# Editing a minibinder against phosphoenolpyruvate–glycerone phosphotransferase

The target is a phosphoenolpyruvate–glycerone phosphotransferase from the Terrabacteria group, or possibly one domain of it. The site is mostly helical, with neighbouring loops, and mixes hydrophobic, polar and acidic residues.

Target sequence: MSRVGGCRASTQSRSRKEASLVGLVLVSHSEQLVAGLGAIVAQFGGSEVPVALAGGTEDGRIGTTAPRIESAIRSVLADGAEGAVVLLDFGSALLSLEVALEMLEPEDRARVRVSDAPLVEGAFLAGVQASTGASLDDVAEAARGWQSLPKVPEA

Starting binder, 80 residues: QEERIIRELRRAQKNGDSYEATVAYIAREVPGASRRALRSLRDALEGNEGSDDMYFIAKAFFLAARDQARRRADDDDDDQ

Predicted structure:
Amino acid sequence: MSRVGGCRASTQSRSRKEASLVGLVLVSHSEQLVAGLGAIVAQFGGSEVPVALAGGTEDGRIGTTAPRIESAIRSVLADGAEGAVVLLDFGSALLSLEVALEMLEPEDRARVRVSDAPLVEGAFLAGVQASTGASLDDVAEAARGWQSLPKVPEA
Amino acid sequence: QEERIIRELRRAQKNGDSYEATVAYIAREVPGASRRALRSLRDALEGNEGSDDMYFIAKAFFLAARDQARRRADDDDDDQ
């Protein structure tokens, strides 16, 4: 008699991903601008927040490209982030972003929010809120809070 | 009382209070702030100790922590 009865698996312990923060995607016509902004966000707003950069064109010129924006968004989402808030500078950056959003599967696109906040202030405020573990909608709303941090006093 | 807290954060920077004192003050004034929010605040202030921007950082984190605490309180009430 070589066996003593079976083992029955009734409950499995699942591996849990560490809680992933909402991430940021920083879009600009300038690669150097978003690189510098990313450093500011990491220094002041929280270094644990996923930040991906989509600046300039692939050949290093001033401009935006949908493939770079798409890749940045996918990078944030692939890290298990709850979602991504996208901030952009101006002009045709929105057109490139809209094309990039259409490249995403609907499930991924539903986890993206586009902010109308000023790029620098919005990125900082969104980063601070994301570092607290806030939801996607709360992080996007926090980016809009830039008016609460005036840079120039009024008379 | 938001304006009182923000004024105190400004005074703390002017007086050179430690970042630990600032974190403790915010934790008292925002009792519902999560441990993650307070840890993020601590890390940001520690990494910028001595900077002229500590008031700005502390203010941004206070507002974020307060918003989080308000939402957590609302969620607990709605779960009934």

All structures and binding effects here are computed, not measured. Each step edits the incumbent, the best binder so far. Residues belong to the binder unless marked as the target's.

## Helices 3 and 4 around target Phe44 and Thr132

Step 1 changes isoleucine 57, which rests against target Phe44, to lysine. The predicted grip loosens sharply. Lys57 still reaches that ring, but Asn48 loses its contact with it and a hydrogen bond to target Gln43. A charge probably suits this hydrophobic spot poorly.

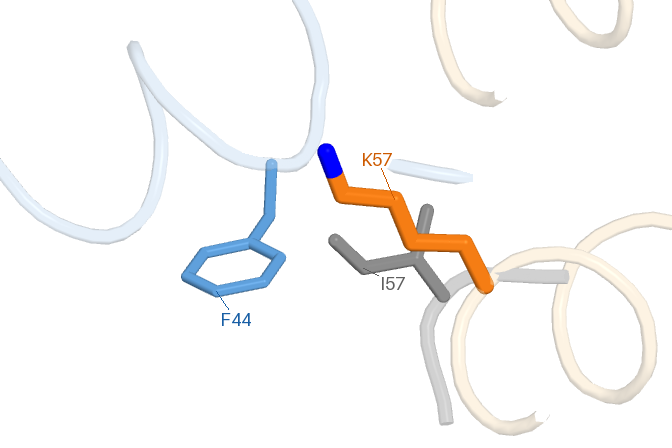
Isoleucine 57 to lysine beside target Phe44, with the old side chain gray, the new one orange and target residues blue. Only one of the repeated predictions is pictured each time, with dashes for its possible hydrogen bonds; some don't hold up in repeat predictions, and the text doesn't count them.

Step 2 combines serine 40 to asparagine, isoleucine 57 to histidine and lysine 59 to valine. The originals touch target Ser131, Phe44 and Leu149, respectively. With these edits, the modelled binder grips far worse. No reliable pose emerges, so contacts cannot explain why.

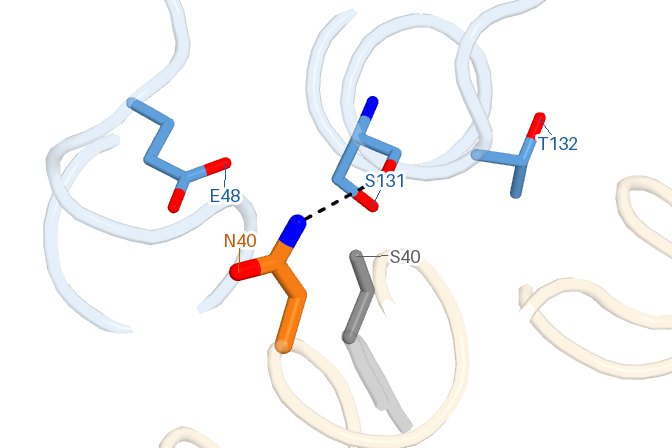
Serine 40 to asparagine, with target Glu48, Ser131 and Thr132.

Step 3 takes arginine 36 to serine, arginine 39 to tyrosine and aspartate 53 to phenylalanine. Both arginines form salt bridges with target Glu48, while Asp53 grazes target Phe44. If these edits are applied, predicted binding drops steeply. The placement is uncertain, though lost charge pairing is a plausible cause.

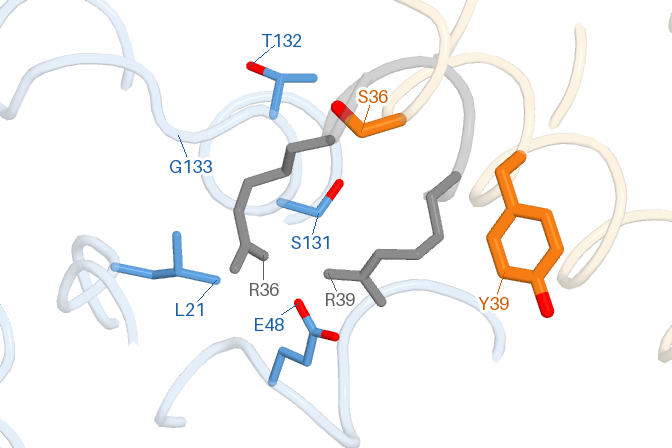
Arginine 36 to serine and arginine 39 to tyrosine, near target Leu21 and Glu48.

Step 4 changes serine 34 to arginine, alanine 37 to leucine and glutamine 68 to serine. Ser34 skims target Thr132, Ala37 sits against it, and Gln68 hydrogen-bonds to its backbone. The variant is expected to fall short of the incumbent. Leu37 keeps its contact, but Arg34 and Ser68 find no stable partner, and Ala64 loses its backbone bond to target Gln129. The missing hydrogen bonds may account for the decline.

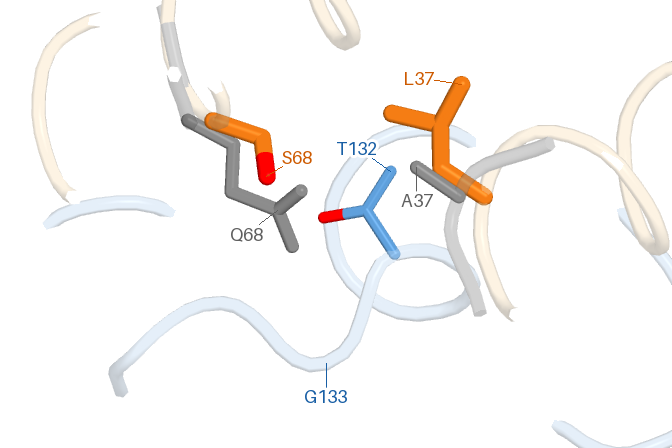
Glutamine 68 to serine and alanine 37 to leucine, with target Thr132 and Gly133.

Step 5 combines alanine 44 to tryptophan, asparagine 48 to tryptophan and arginine 71 to asparagine. Ala44 brushes target Phe44, Asn48 hydrogen-bonds to target Gln43, and Arg71 pairs with target Asp138. The computed grip is greatly weakened. There is no dependable pose; bulky rings may crowd the site just as polar partners disappear.

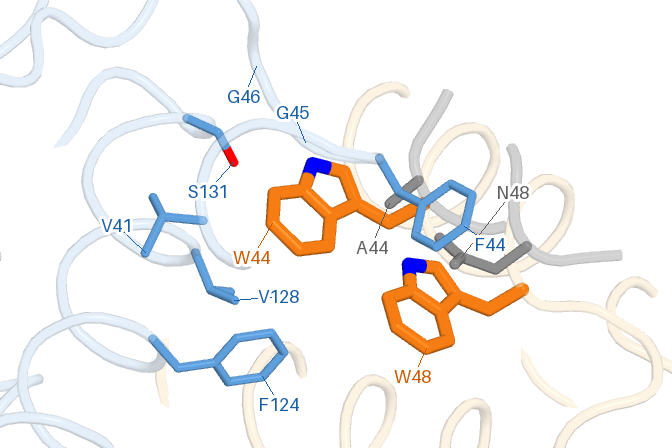
Alanine 44 and asparagine 48 to tryptophan, near target Phe44, Phe124 and Val128.

## Along the face of helix 4

Step 6 takes glycine 47 to asparagine, alanine 60 to proline and alanine 64 to leucine. The backbones of Gly47 and Ala64 bond to target Gln43 and Gln129, respectively, and Ala60 lies against target Phe124 and Val128. This binder is predicted to grip far worse. Its pose is unresolved, but proline could disrupt helix 4, and the larger side chains may not fit.

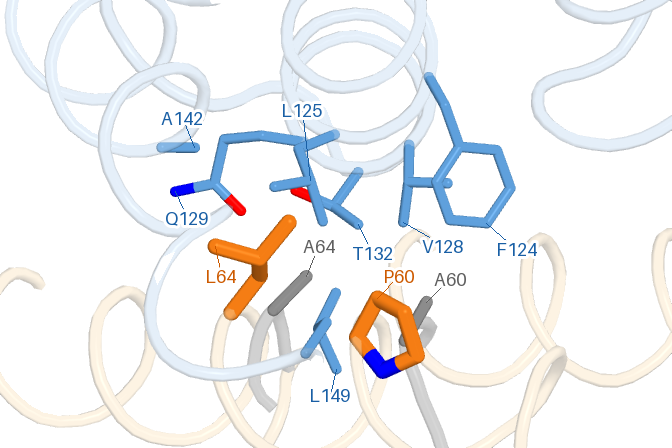
Alanine 64 to leucine and alanine 60 to proline, near target Phe124, Val128 and Gln129.

Step 7 changes lysine 59 to arginine and aspartate 67 to arginine. Lys59 leans on target Leu149, while Asp67 hardly reaches target Gln129. Predicted binding goes up, and both edits carry forward. Arg67 hydrogen-bonds to target Gln129 and packs against it and target Ala142, whereas Arg59 only grazes target Leu149. Longer reach at position 67 is a plausible explanation, although neither edit is tested alone.

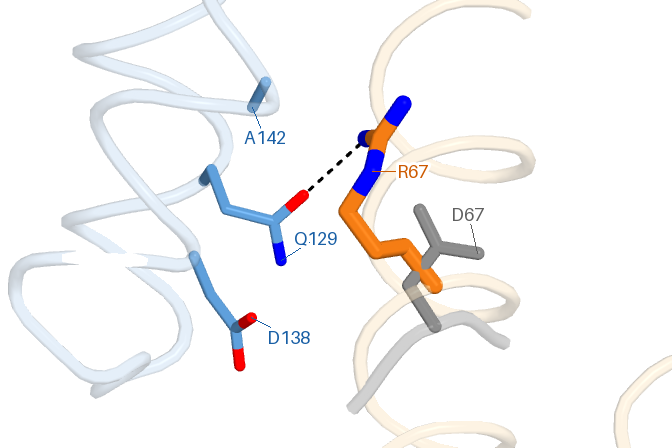
Aspartate 67 to arginine, with target Gln129, Asp138 and Ala142.

Step 8 combines alanine 37 to threonine, alanine 64 to serine and arginine 71 to valine. The originals meet target Thr132, Gln129 and Asp138, respectively. The variant is expected to fall well short of the incumbent. Thr37 keeps its contact, Ser64 bonds to target Gln129, and Arg67 loses its own bond there while gaining contact with target Glu141. Leu63 leaves target Leu149, and Val71 cannot form the salt bridge. The losses apparently outweigh the gains.

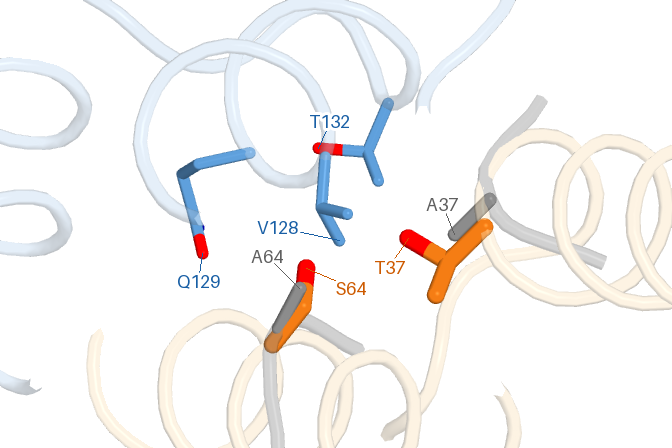
Alanine 64 to serine and alanine 37 to threonine, with target Val128, Gln129 and Thr132.

## The patch at target Phe44, Phe124 and Val128

Step 9 changes phenylalanine 56 to leucine. In the incumbent, Phe56 only skims target Phe124. The modelled grip tightens, and the edit is kept. Leu56 nestles against both target Phe44 and Phe124, suggesting that a smaller, branched side chain fits these rings better than another ring does.

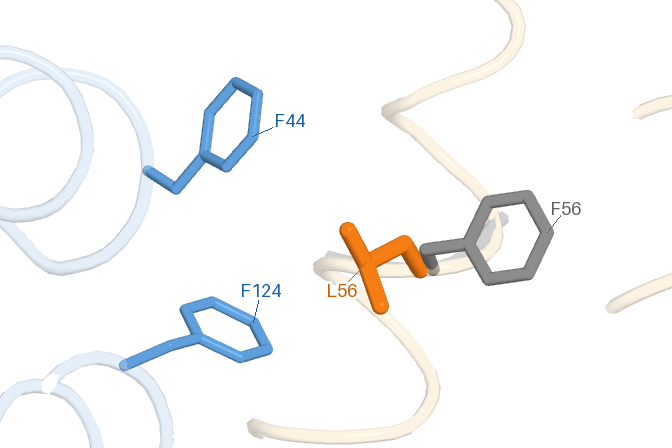
Phenylalanine 56 to leucine, with target Phe44 and Phe124.

Step 10 takes alanine 60, lying against target Phe124 and Val128, to threonine. This binder is predicted to grip worse. Thr60 retains those contacts, but Leu56 comes off target Phe44. Extra bulk here probably disturbs the neighbouring fit.

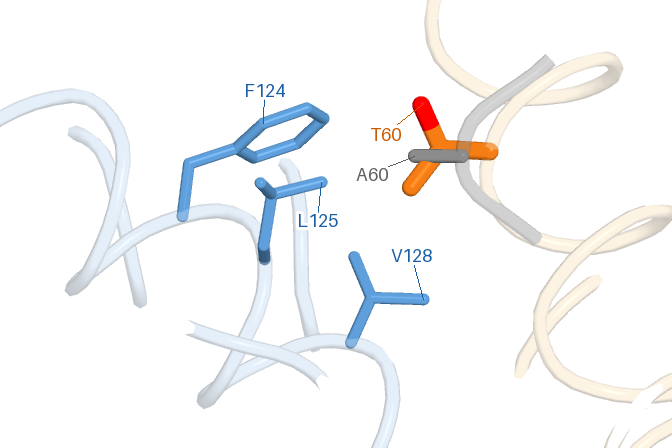
Alanine 60 to threonine, with target Phe124, Leu125 and Val128.

Step 11 combines arginine 36 to tryptophan, alanine 37 to serine and phenylalanine 61 to isoleucine. Arg36 contacts target Leu21, Glu48 and Thr132, Ala37 also meets that threonine, and Phe61 covers target Gly45 and Val128. Computed binding goes far down. Without a trustworthy pose, the lost charge and altered packing are only suspects.

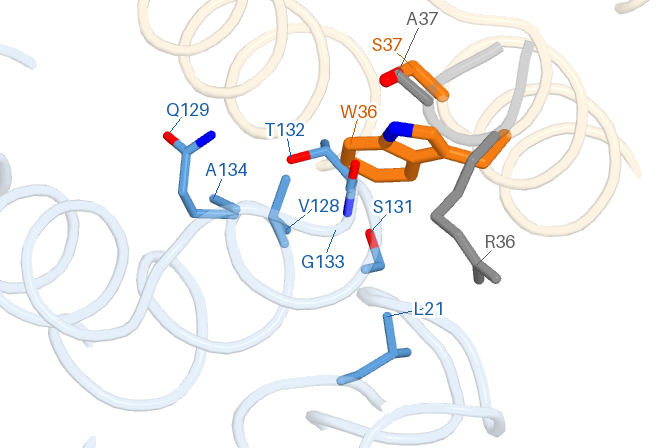
Arginine 36 to tryptophan and alanine 37 to serine, laid onto the earlier pose near target Leu21 and Thr132.

Step 12 changes isoleucine 57 and alanine 60 to phenylalanine. Ile57 touches target Phe44, and Ala60 touches target Phe124 and Val128. The variant is expected to trail the incumbent by a wide margin. It finds no convincing placement, perhaps because the rings overfill a close-fitting surface.

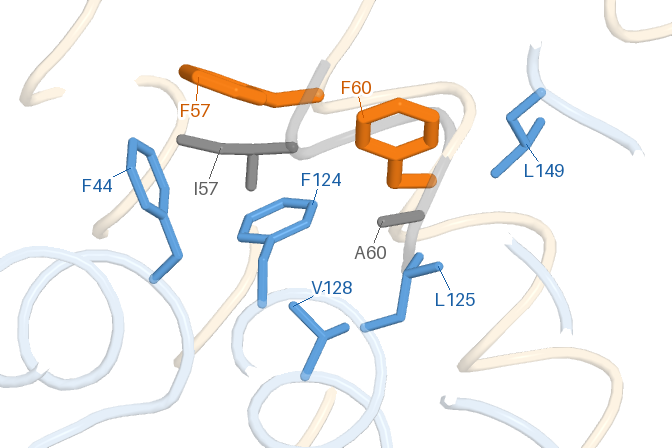
Isoleucine 57 and alanine 60 to phenylalanine, near target Phe44, Phe124 and Val128.

## Helix 1 and the contacts around target Gln43 and Ser131

Step 13 takes alanine 12, which has no stable target contact, to methionine. The predicted grip stays about the same, and Ala12 remains. Met12 also lacks a lasting contact, which likely explains the indifference.

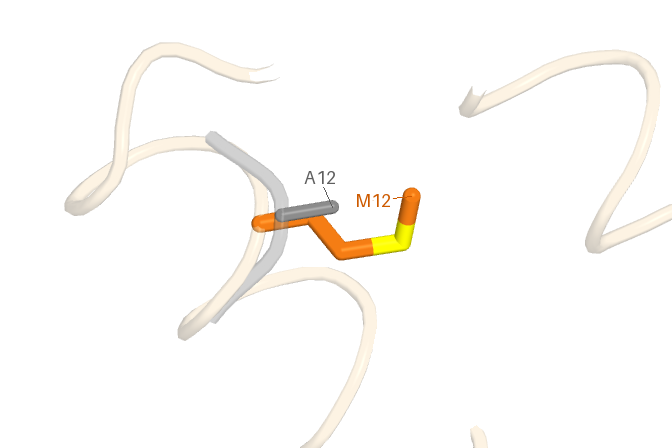
Alanine 12 to methionine, with no target residue close enough to draw.

Step 14 changes asparagine 48 to histidine and leucine 63 to isoleucine. Asn48 bonds to the backbone and side chain of target Gln43 and touches target Phe44; Leu63 now has no consistent partner. The modelled binder grips worse. His48 keeps the ring contact without the hydrogen bonds, and Ile63 adds nothing. Ser40 and Leu56 also lose packing against target Ser131 and Phe44, respectively. Asparagine's amide may help seat this whole region.

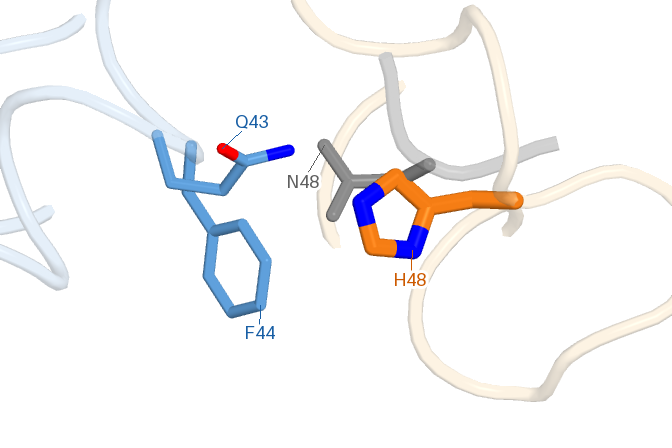
Asparagine 48 to histidine, with target Gln43 and Phe44.

Step 15 pairs alanine 37 to lysine with asparagine 48 to arginine, replacing residues that meet target Thr132 and Gln43, respectively. Predicted binding falls steeply. No pose is reliable, but long, charged side chains may be hard to accommodate at these close contacts.

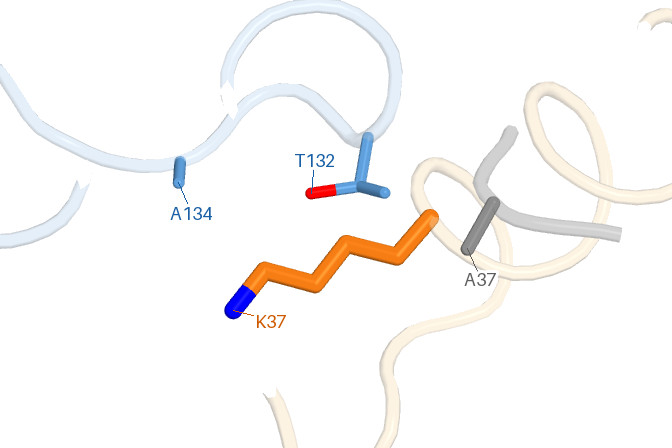
Alanine 37 to lysine, with target Thr132 and Ala134.

Step 16 combines arginine 35 to proline, serine 40 to alanine and phenylalanine 61 to histidine. Arg35 has no regular partner, Ser40 bonds to the backbone of target Ser131, and Phe61 covers target Gly45 and Val128. The variant is expected to surpass the incumbent, and all three edits carry forward.

His61 preserves the packing and adds a hydrogen bond to the backbone of target Phe44, a residue that binder Ala44 now packs against. Ala40 still touches target Ser131 without the bond, Pro35 stays unengaged, and Arg39 loses its salt bridge to target Glu48. A ring that both packs and hydrogen-bonds could explain the gain, but the credit cannot be separated.

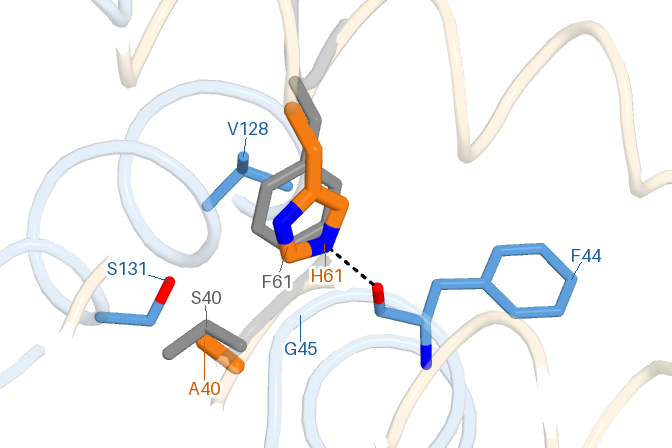
Phenylalanine 61 to histidine and serine 40 to alanine, with target Phe44, Gly45, Val128 and Ser131.

## The edges near target Gln43 and Thr132

Step 17 changes glycine 47 to glutamate and glutamine 68 to histidine. Gly47 now just brushes target Gln43, and Gln68 rests on target Thr132. The computed grip loosens greatly. The pose is uncertain; position 47 may need glycine's small size or backbone freedom, or His68 may fit poorly.

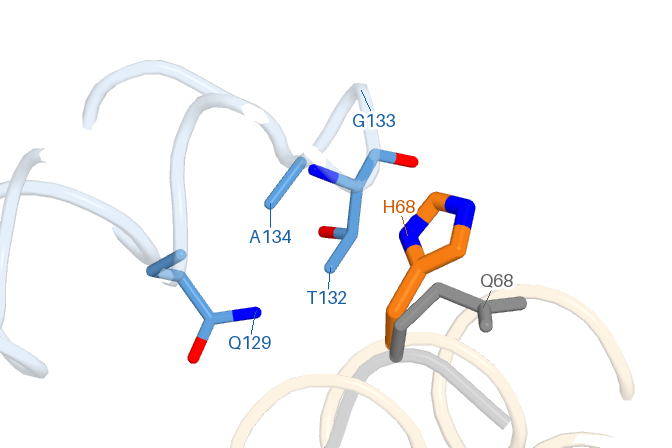
Glutamine 68 to histidine, near target Gln129, Thr132 and Gly133.

Step 18 takes alanine 12 to methionine and alanine 65 to isoleucine. Ala12 has no settled contact, and Ala65 grazes target Thr132. This binder is predicted to grip about the same, so the incumbent stays. Neither new side chain engages further, which fits the outcome, although Arg36 loses its packing against target Ser131.

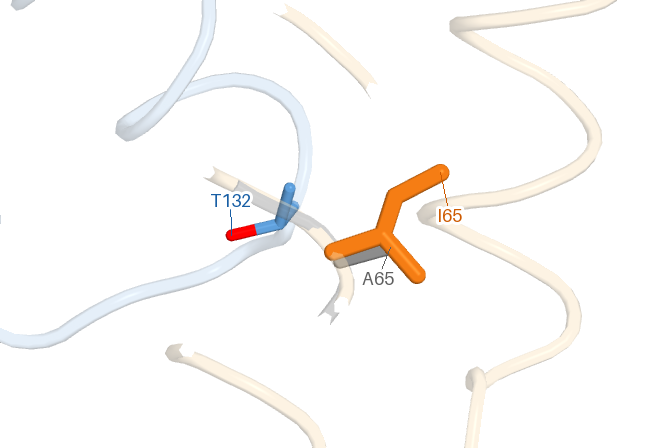
Alanine 65 to isoleucine, with target Thr132.

Step 19 combines glycine 47 to glutamate, glutamine 68 to histidine and aspartate 79 to alanine. The first two sit by target Gln43 and Thr132, while Asp79 has no stable partner. Predicted binding goes far down. Again no dependable pose appears, so removing the tail charge does not seem to offset the pair from step 17.

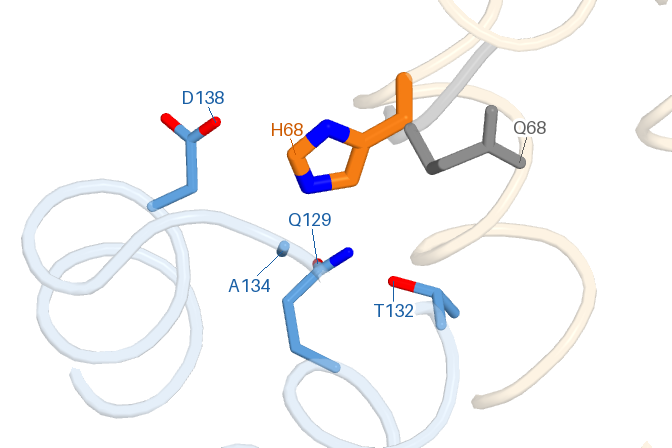
Glutamine 68 to histidine, near target Gln129, Thr132 and Asp138.

## The interface as a whole

The best design comes from step 16 and is predicted to bind far better than the start, with a confidently modelled interface. It carries Pro35, Ala40, Leu56, Arg59, His61 and Arg67.

Final sequence: QEERIIRELRRAQKNGDSYEATVAYIAREVPGASPRALRALRDALEGNEGSDDMYLIARAHFLAARRQARRRADDDDDDQ

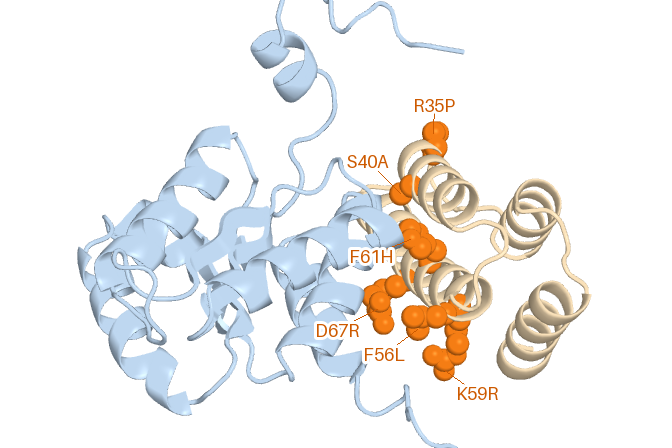
The final complex, with the target pale blue, the binder pale orange and side chains that differ from the start as orange spheres.

The predictions favor a snug hydrophobic centre: aliphatic Leu56 and Ile57 against target Phe44, and small Ala60 against target Phe124 and Val128. These preferences are the best supported, because single edits test them. Alanines 37, 40, 44 and 64 provide further close packing.

Around that centre, they favor side chains that both pack and hydrogen-bond: Asn48 to target Gln43, His61 to the backbone of target Phe44, Arg67 to target Gln129, and Arg59 to the backbone of target Ser148. Arginines suit the acidic rim, with Arg36 pairing with target Glu18 and Glu48, Arg39 with target Glu18, and Arg71 with target Asp138.

The predictions argue against lysine at 57 and anything bulkier than alanine at 60. With less certainty, since those edits come in groups, they also discourage replacing Gly47, Asn48 or Gln68, or removing the rim arginines.